# Antibody substitutions against a cysteine-rich CPCC protein

A tryptophan on a helix, with acidic and aromatic loops nearby, marks the site examined here on a cysteine-rich CPCC domain-containing protein from Bacillota. The binder is an antibody Fv. All structures and outcomes are computed predictions, and none is measured in an assay.

Target: MENICPVCNYNKLFEPPYDSDGYGSDEICPCCGFQFGCDDYPDKMESQRRWREEWIKKGCIWFSKGRPAPYQWNAKEQLNKKND

Starting design: VH: EVQLVESGGGLVQPGGSLRLSCAASGFTVSDDKMNWVRQAPGKGLEWVGEIDAEERFSTTHYAESVKGRFTISRDDSKNSLYLQMNSLKTEDTAVYYCARAGRGYYSDSYNPNRESPWGQGTTVTVSS VL: DIVMTQTPLSLSVTPGQPASISCKSSQSFVSRSRKRNINWVLQKPGQSPQRLIYEASNLDSGVPDRFSGSGSGTDFTLKISRVEAEDVGVYYCMQDLHLWTFGQGTKLEIK

The predicted pose of the binder on its target:
Amino acid sequence: MENICPVCNYNKLFEPPYDSDGYGSDEICPCCGFQFGCDDYPDKMESQRRWREEWIKKGCIWFSKGRPAPYQWNAKEQLNKKND
Amino acid sequence: EVQLVESGGGLVQPGGSLRLSCAASGFTVSDDKMNWVRQAPGKGLEWVGEIDAEERFSTTHYAESVKGRFTISRDDSKNSLYLQMNSLKTEDTAVYYCARAGRGYYSDSYNPNRESPWGQGTTVTVSS
Amino acid sequence: DIVMTQTPLSLSVTPGQPASISCKSSQSFVSRSRKRNINWVLQKPGQSPQRLIYEASNLDSGVPDRFSGSGSGTDFTLKISRVEAEDVGVYYCMQDLHLWTFGQGTKLEIK
């Protein structure tokens, strides 16, 4: 439903990362670089968790050169967002 | 002009260790996903493992048959890929190839990485 | 857990005649738009493997146009319209969407 990256919380994906049948969109998150339906092998949840850990460890670097970061983008604010 | 050259093969006893090297020329090894593939005598091709580009965190994956025993790494100063093989078994006897991933989609745009070279291979024999 | 199954495993062809090799994938639908991550690789006698076809149907540089690839879903085919002596070797299909997986290989020989 939501166009939100489950790895890094970036919220302006072109489409939902997975459809209602669970198939990945093939979109590469411009923020963290995770590709839905490709990088989630062999275990979706574990792959996403490991990718997030590495992305954070490397300094939360914005991945895409063709889709620039939003104005005043802040990785810590993005990661720390919670549902209220 | 894109080339891969494997070396470091040899004869080793079961339980031993060996490190294979793959020297790359014509491209920067850390910019692409790289693979190790092996072929036992008289058998087909078997994927061994991969290491992704540095900008994708150098993420590694391994075939179940080698997981925990083999480690893939890179040395950017030598533009080289390595396969460290520990706890070798007789079933690890094979010709080992390194290969650059073919076409990939690392971003929203088409990746024109069309050359997909394989090296000439290096032979590992594990026998008592 | 992707399995690639090739048929036939051995093929003997009179020069000038066509050849066809089938490849079937057990691949699940983890990506809705990336069903054609199939490559064809040839290993000629005494040589290292070389890619012939990528993304199911695109010929690699220098590959003669008598080779073609087709297919979708889980079923893929390599065809040679007129087999020549230089075409002998073992043909592998492989997928590269989810860690590389090879078929068993098809040995092509000249009758």

Numbering runs sequentially along each chain. Binder residues are marked heavy or light, and all others belong to the target. Each variant is built on and compared with the current lead, initially the starting design.

## Heavy p.Arg56Asn and light p.Leu99Phe

Problem: Suppose heavy p.Arg56Asn and light p.Leu99Phe are introduced. What happens to binding?

Solution: It is predicted to weaken greatly. In the current lead, heavy Arg56 in CDR-H2 forms a salt bridge with Asp39, hydrogen-bonds to the Gly33 backbone and lies against Trp51. Light Leu99 in CDR-L3 rests on Tyr41. The variant cannot be placed reliably. Asparagine lacks arginine's reach and charge, a plausible cause, though neither substitution is isolated.

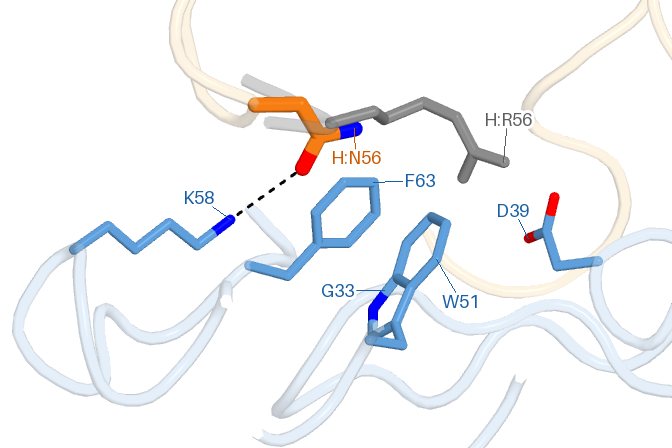
Heavy p.Arg56Asn, with the old side chain gray, the new one orange, and target residues including Gly33, Asp39 and Trp51 blue. Each close-up shows one of several predicted models, with close polar atoms joined by dashes; the description keeps to bonds found in a majority of the models.

## Heavy p.Arg56Glu and light p.Val30Ile

Problem: Do heavy p.Arg56Glu and light p.Val30Ile leave the target bound more firmly?

Solution: No, far less firmly, by prediction. Light Val30 in CDR-L1 only grazes Tyr23 beforehand, and no dependable arrangement emerges afterwards. Glutamate puts a negative charge where heavy Arg56 pairs with Asp39, so repulsion may contribute.

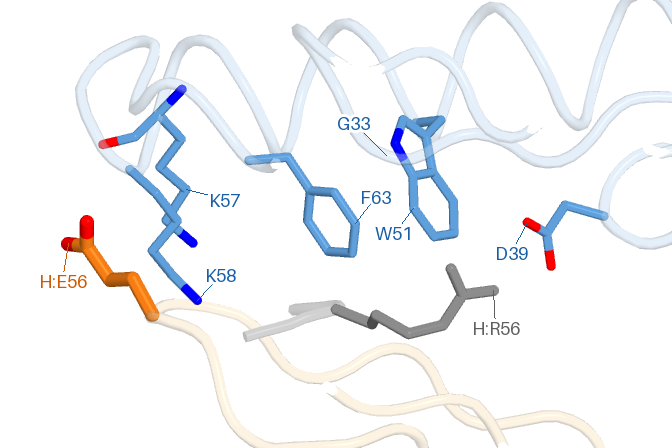
Heavy p.Arg56Glu, overlaid on the earlier pose, near Gly33, Asp39 and Trp51.

## Light p.Val30Ile

Problem: Any binding benefit from light p.Val30Ile alone?

Solution: No predicted benefit, and no harm. The larger isoleucine makes fuller contact with Tyr23, and light Ser33 settles against Asp26, but the current lead stays. This points to heavy p.Arg56Glu as the liability in the previous pair.

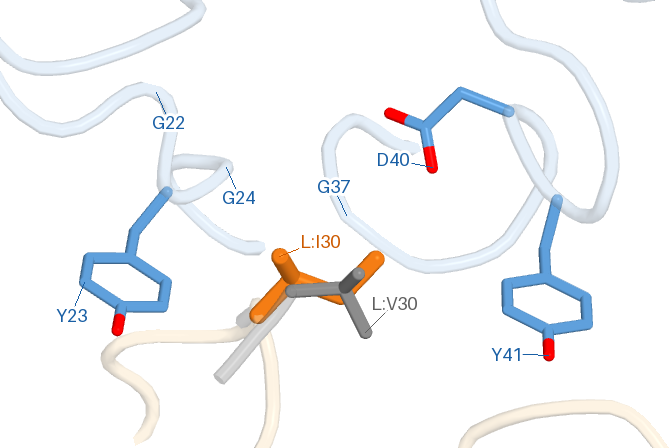
Light p.Val30Ile beside Tyr23, Gly24 and Tyr41.

## Light p.Phe29Met

Problem: Does light p.Phe29Met push affinity up or down?

Solution: Neither direction, the prediction suggests. Light Ser33 again meets Asp26 more closely, but neither phenylalanine nor methionine at this CDR-L1 position holds a target contact, which may explain the indifference.

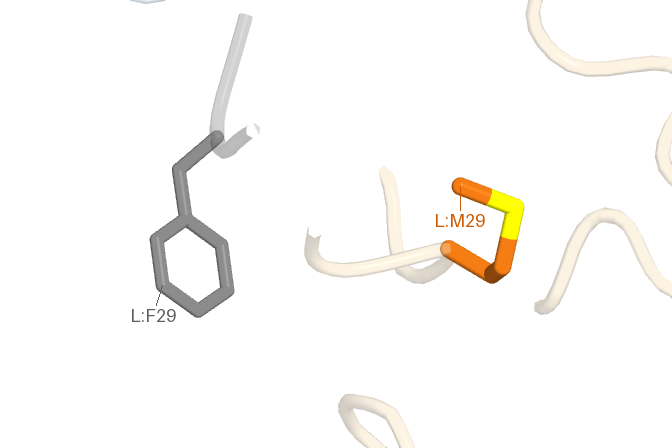
Light p.Phe29Met, with the old binder overlaid on the new pose and no target residue near enough to draw.

## Light p.Phe29Met and light p.Ser33Lys

Problem: Is binding lower or higher after light p.Phe29Met with light p.Ser33Lys?

Solution: Neither; predicted binding is essentially the same. Light Met29 still has no lasting contact. In CDR-L1, light Lys33 trades serine's hydrogen bond to Asp26 for packing there and a salt bridge with Glu15, while light Arg32 meets Gly24. The gains and loss may cancel.

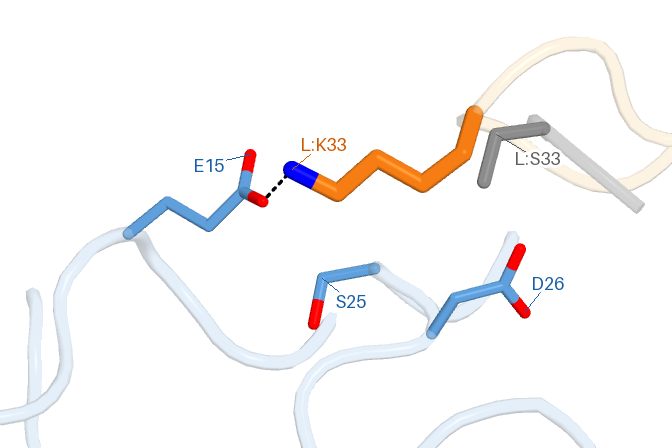
Light p.Ser33Lys with Glu15, Ser25 and Asp26.

## Heavy p.Phe57Asp and light p.Leu97Thr

Problem: True or false: heavy p.Phe57Asp with light p.Leu97Thr changes binding very little.

Solution: False; predicted binding deteriorates sharply. Heavy Phe57 in CDR-H2 nestles among the helical residues Trp51, Glu54, Trp55 and Lys58, whereas light Leu97 in CDR-L3 merely brushes Gly37 and Cys38. The variant has no trustworthy placement. A small carboxylate probably suits the tryptophans poorly, although the light substitution may share the blame.

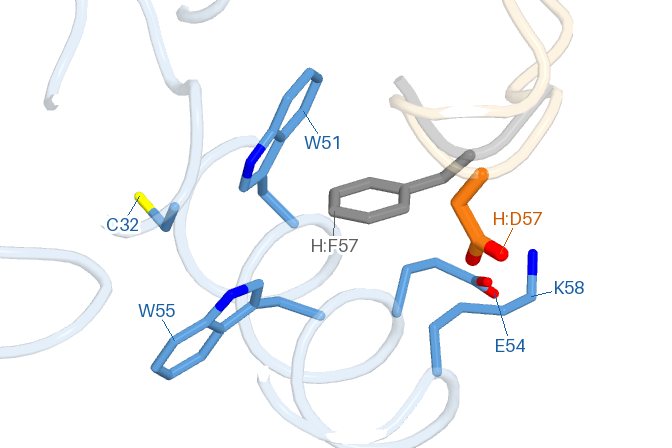
Heavy p.Phe57Asp, overlaid on the earlier pose, among Trp51, Glu54, Trp55 and Lys58.

## Heavy p.Ser107Ala

Problem: Suppose the binder carries heavy p.Ser107Ala. What happens to binding?

Solution: Little change is predicted. Heavy Ser107 in CDR-H3 has only a glancing contact with Ile28, and alanine keeps none, while light Ser33 leans on Asp26. The hydroxyl appears dispensable, and the starting design remains the current lead.

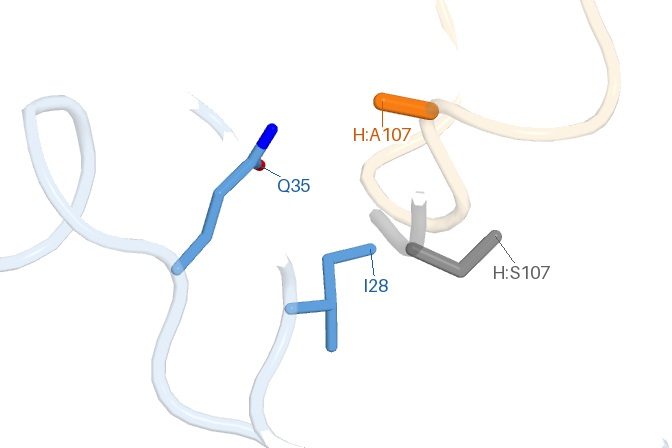
Heavy p.Ser107Ala near Ile28 and Gln35, with the old binder overlaid on the new pose.

## Light p.Ser31Arg

Problem: Does light p.Ser31Arg leave the target held more firmly?

Solution: Yes, more firmly in the prediction, and this variant becomes the current lead. Serine in CDR-L1 hydrogen-bonds to Asp26, whereas arginine only skims Gly24 and Asp26. Light His98 gains contact with Cys38. A positive charge may suit this acidic region, but the contacts alone do not explain the gain.

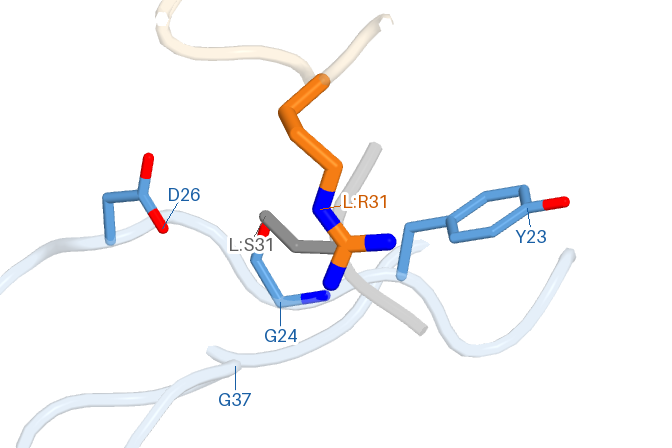
Light p.Ser31Arg near Tyr23, Gly24 and Asp26, with the old binder overlaid on the new pose.

## Heavy p.Glu55Ala

Problem: Any binding benefit from heavy p.Glu55Ala?

Solution: Yes, a predicted benefit, and it joins light p.Ser31Arg in the current lead. Both side chains at this CDR-H2 position touch Phe63, but the binder shifts. Heavy Tyr105 now meets Ile28 and Phe63, and light Arg31 forms a salt bridge with Asp21. Heavy Asp108 loses a hydrogen bond to Ser64, and light Leu99 leaves Tyr41. A small nonpolar group plausibly sits more easily against Phe63 than a charged one.

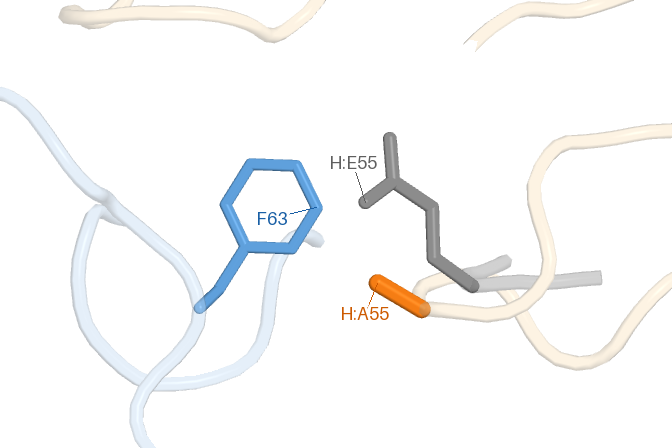
Heavy p.Glu55Ala beside Phe63.

## Heavy p.Phe57Arg

Problem: Does heavy p.Phe57Arg move affinity up or down?

Solution: Down, by a large predicted margin. With the ring gone from Trp51, Glu54, Trp55 and Lys58, the binder's position becomes uncertain. Arginine could in principle pair with Glu54, but a flexible, charged side chain seems a poor replacement for aromatic packing.

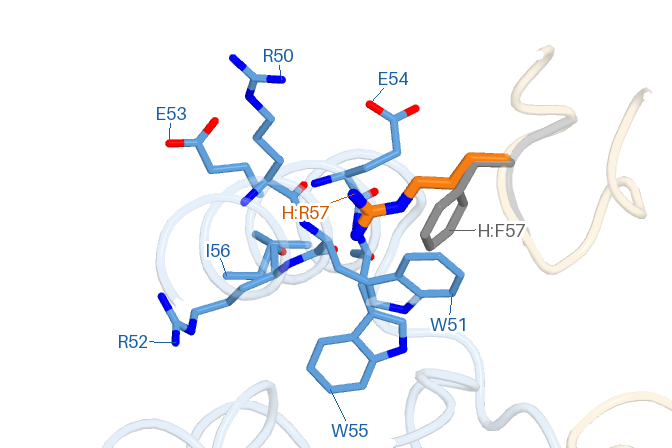
Heavy p.Phe57Arg, overlaid on the earlier pose, near Trp51, Glu54 and Trp55.

## Heavy p.Asp108Arg

Problem: Is binding lower or higher after heavy p.Asp108Arg?

Solution: Lower, as modelled. Aspartate in CDR-H3 lightly touches Arg67. Its replacement finds no steady partner, and the salt bridge from light Arg31 to Asp21 disappears. Repulsion by Arg67 is a reasonable inference.

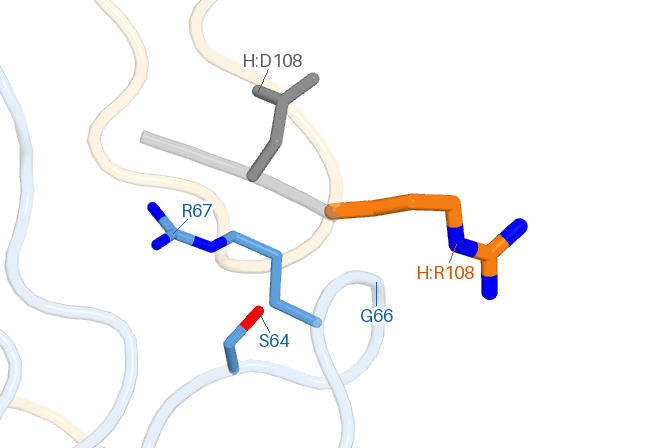
Heavy p.Asp108Arg with Ser64, Gly66 and Arg67.

## Heavy p.Tyr106Asp and light p.Asn37Tyr

Problem: True or false: heavy p.Tyr106Asp with light p.Asn37Tyr changes binding very little.

Solution: False; predicted binding improves greatly, and both enter the current lead. In CDR-H3, heavy Tyr106 lies against Lys65, while its aspartate replacement just grazes Gly66. In CDR-L1, light Asn37 has no stable contact, but the longer tyrosine presses against Asp26 and hydrogen-bonds to it.

Elsewhere, heavy Ser109 gains contact with Phe14 and a hydrogen bond to Arg67, and heavy Tyr110 bonds to Glu15. Heavy Tyr105 leaves Ile28, and light Arg31 leaves Asp21 and Tyr23. Tyrosine's reach and an acid near the target's basic loop may both help, but the credit cannot be divided.

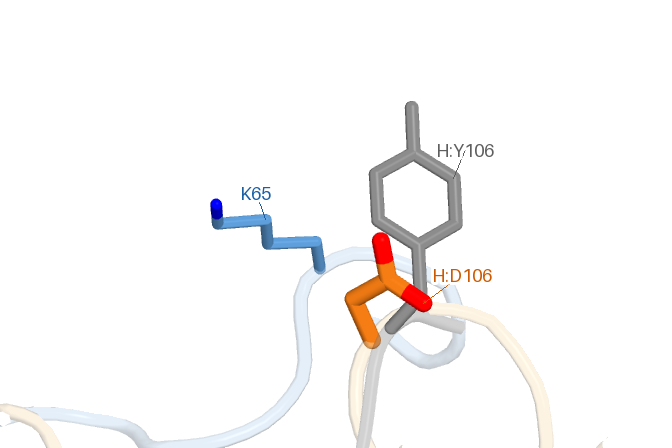
Heavy p.Tyr106Asp beside Lys65.

## Heavy p.Phe57Val

Problem: Suppose heavy p.Phe57Val is introduced. What happens to binding?

Solution: It is expected to weaken greatly. Valine still touches Trp51, Glu54 and Trp55 but misses Lys58. Heavy Asp52 comes close to the like-charged Asp39, and the backbone of light Asp1 hydrogen-bonds to Tyr41. Being hydrophobic seems insufficient here: the ring's size and flat face probably matter too.

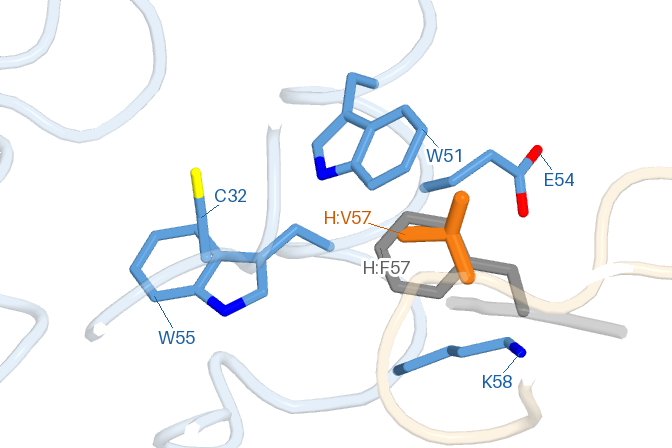
Heavy p.Phe57Val among Trp51, Glu54, Trp55 and Lys58.

## Heavy p.Ser109Tyr and light p.His98Leu

Problem: Do heavy p.Ser109Tyr and light p.His98Leu leave the target bound more firmly?

Solution: No, the predicted hold is far weaker. Heavy Ser109 in CDR-H3 touches Phe14, hydrogen-bonds to Arg67 and pairs backbone to backbone with Ile28. Tyrosine instead bonds to Glu15 and lies along Glu15, Asp26 and Glu27. Heavy Tyr110 loses its contacts there, while heavy Asp108 takes over serine's partners, suggesting that the bulk pushes the loop out of register. Leucine in CDR-L3 keeps the contact of light His98 with Tyr41, yet may also contribute to the loss.

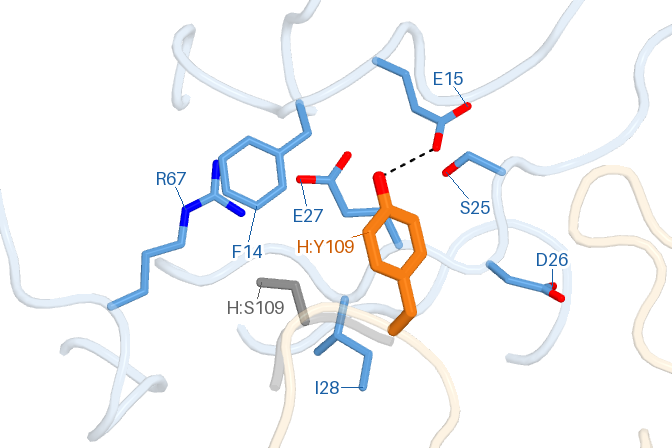
Heavy p.Ser109Tyr with Phe14, Glu15, Asp26, Glu27, Ile28 and Arg67.

## Heavy p.Arg103Tyr

Problem: Any binding benefit from heavy p.Arg103Tyr?

Solution: None. It is a large predicted liability. Arginine in CDR-H3 only brushes Gln35 and Cys38, and tyrosine holds no contact. However, heavy Ser109 loses Phe14, Ile28 and Arg67, and heavy Asp52 approaches Asp39. The arginine may support the loop's shape or offset nearby negative charge.

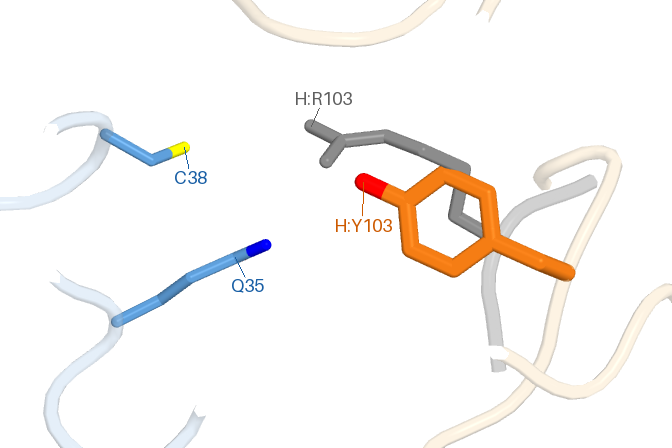
Heavy p.Arg103Tyr near Gln35 and Cys38.

## Heavy p.Asp108Asn

Problem: Does heavy p.Asp108Asn push affinity up or down?

Solution: Neither, by prediction, so the current lead stands. Aspartate has no steady contact in this lead. Asparagine skims Phe14 and Gly66, while heavy Ser109 loses its contact with Phe14. The negative charge appears unnecessary here, even though arginine fares worse in an earlier lead.

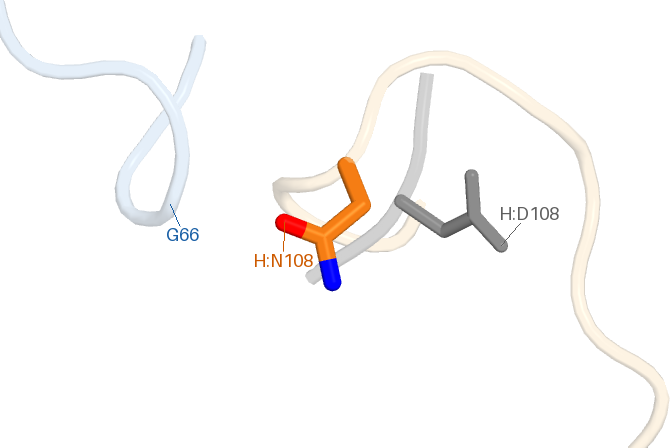
Heavy p.Asp108Asn beside Gly66.

## Light p.His98Gly

Problem: Is binding lower or higher after light p.His98Gly?

Solution: Much lower, as computed. Histidine rests against Tyr41, which glycine scarcely reaches. Heavy Ser109 also loses Phe14, Ile28 and Arg67, and heavy Asp52 nears Asp39. Removing the side chain and loosening the backbone may unsettle the interface across both chains.

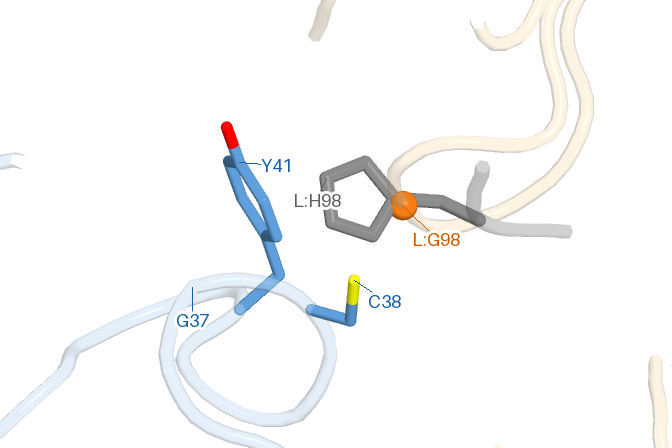
Light p.His98Gly with Gly37, Cys38 and Tyr41.

## What this target wants from a binder

The best design of the series carries heavy p.Glu55Ala, heavy p.Tyr106Asp, light p.Ser31Arg and light p.Asn37Tyr. Its predicted binding is far better than the starting design's, and its interface is modelled with confidence.

Final design: VH: EVQLVESGGGLVQPGGSLRLSCAASGFTVSDDKMNWVRQAPGKGLEWVGEIDAEARFSTTHYAESVKGRFTISRDDSKNSLYLQMNSLKTEDTAVYYCARAGRGYDSDSYNPNRESPWGQGTTVTVSS VL: DIVMTQTPLSLSVTPGQPASISCKSSQSFVRRSRKRYINWVLQKPGQSPQRLIYEASNLDSGVPDRFSGSGSGTDFTLKISRVEAEDVGVYYCMQDLHLWTFGQGTKLEIK

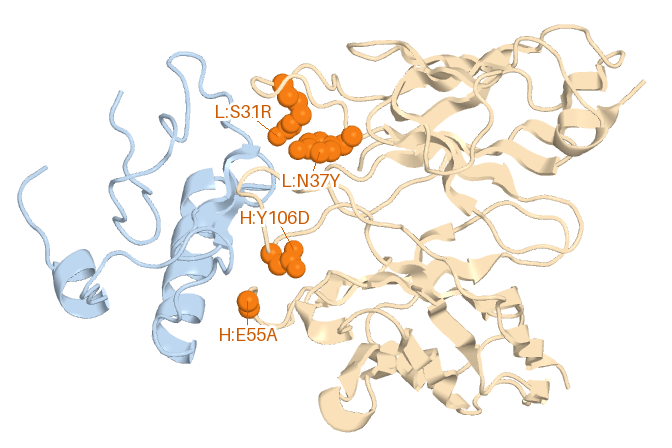
The whole final complex, with the target pale blue, the binder pale orange and side chains that differ from the start as orange spheres.

In CDR-H2, the predictions favor an aromatic ring at heavy 57 against Trp51 and Trp55, and a small nonpolar residue at heavy 55 beside Phe63. They also appear to favor arginine at heavy 56, which reaches Asp39, Gly33 and Trp51 at once.

Along the target's acidic stretch, they favor positive charges and hydrogen-bond donors in CDR-L1. In the final model, light Arg31, light Ser33 and light Tyr37 converge on Asp26, while light Arg32 pairs with Glu15. The charges reverse at Lys65, which pairs with heavy Asp31.

CDR-H3 seems best served by a small residue at heavy 109, whose backbone bonds to Ile28, leaving heavy Tyr110 against Glu15, Asp26 and Glu27. The predictions also favor keeping light His98 against Tyr41, and heavy Arg103 despite its sparse contacts.

They disfavor charged or smaller residues at heavy 57, an acid at heavy 56, arginine at heavy 108 and glycine at light 98. Several poorly ranked variants also bring heavy Asp52 close to Asp39. An extra contact alone, as at light 30, need not improve predicted binding.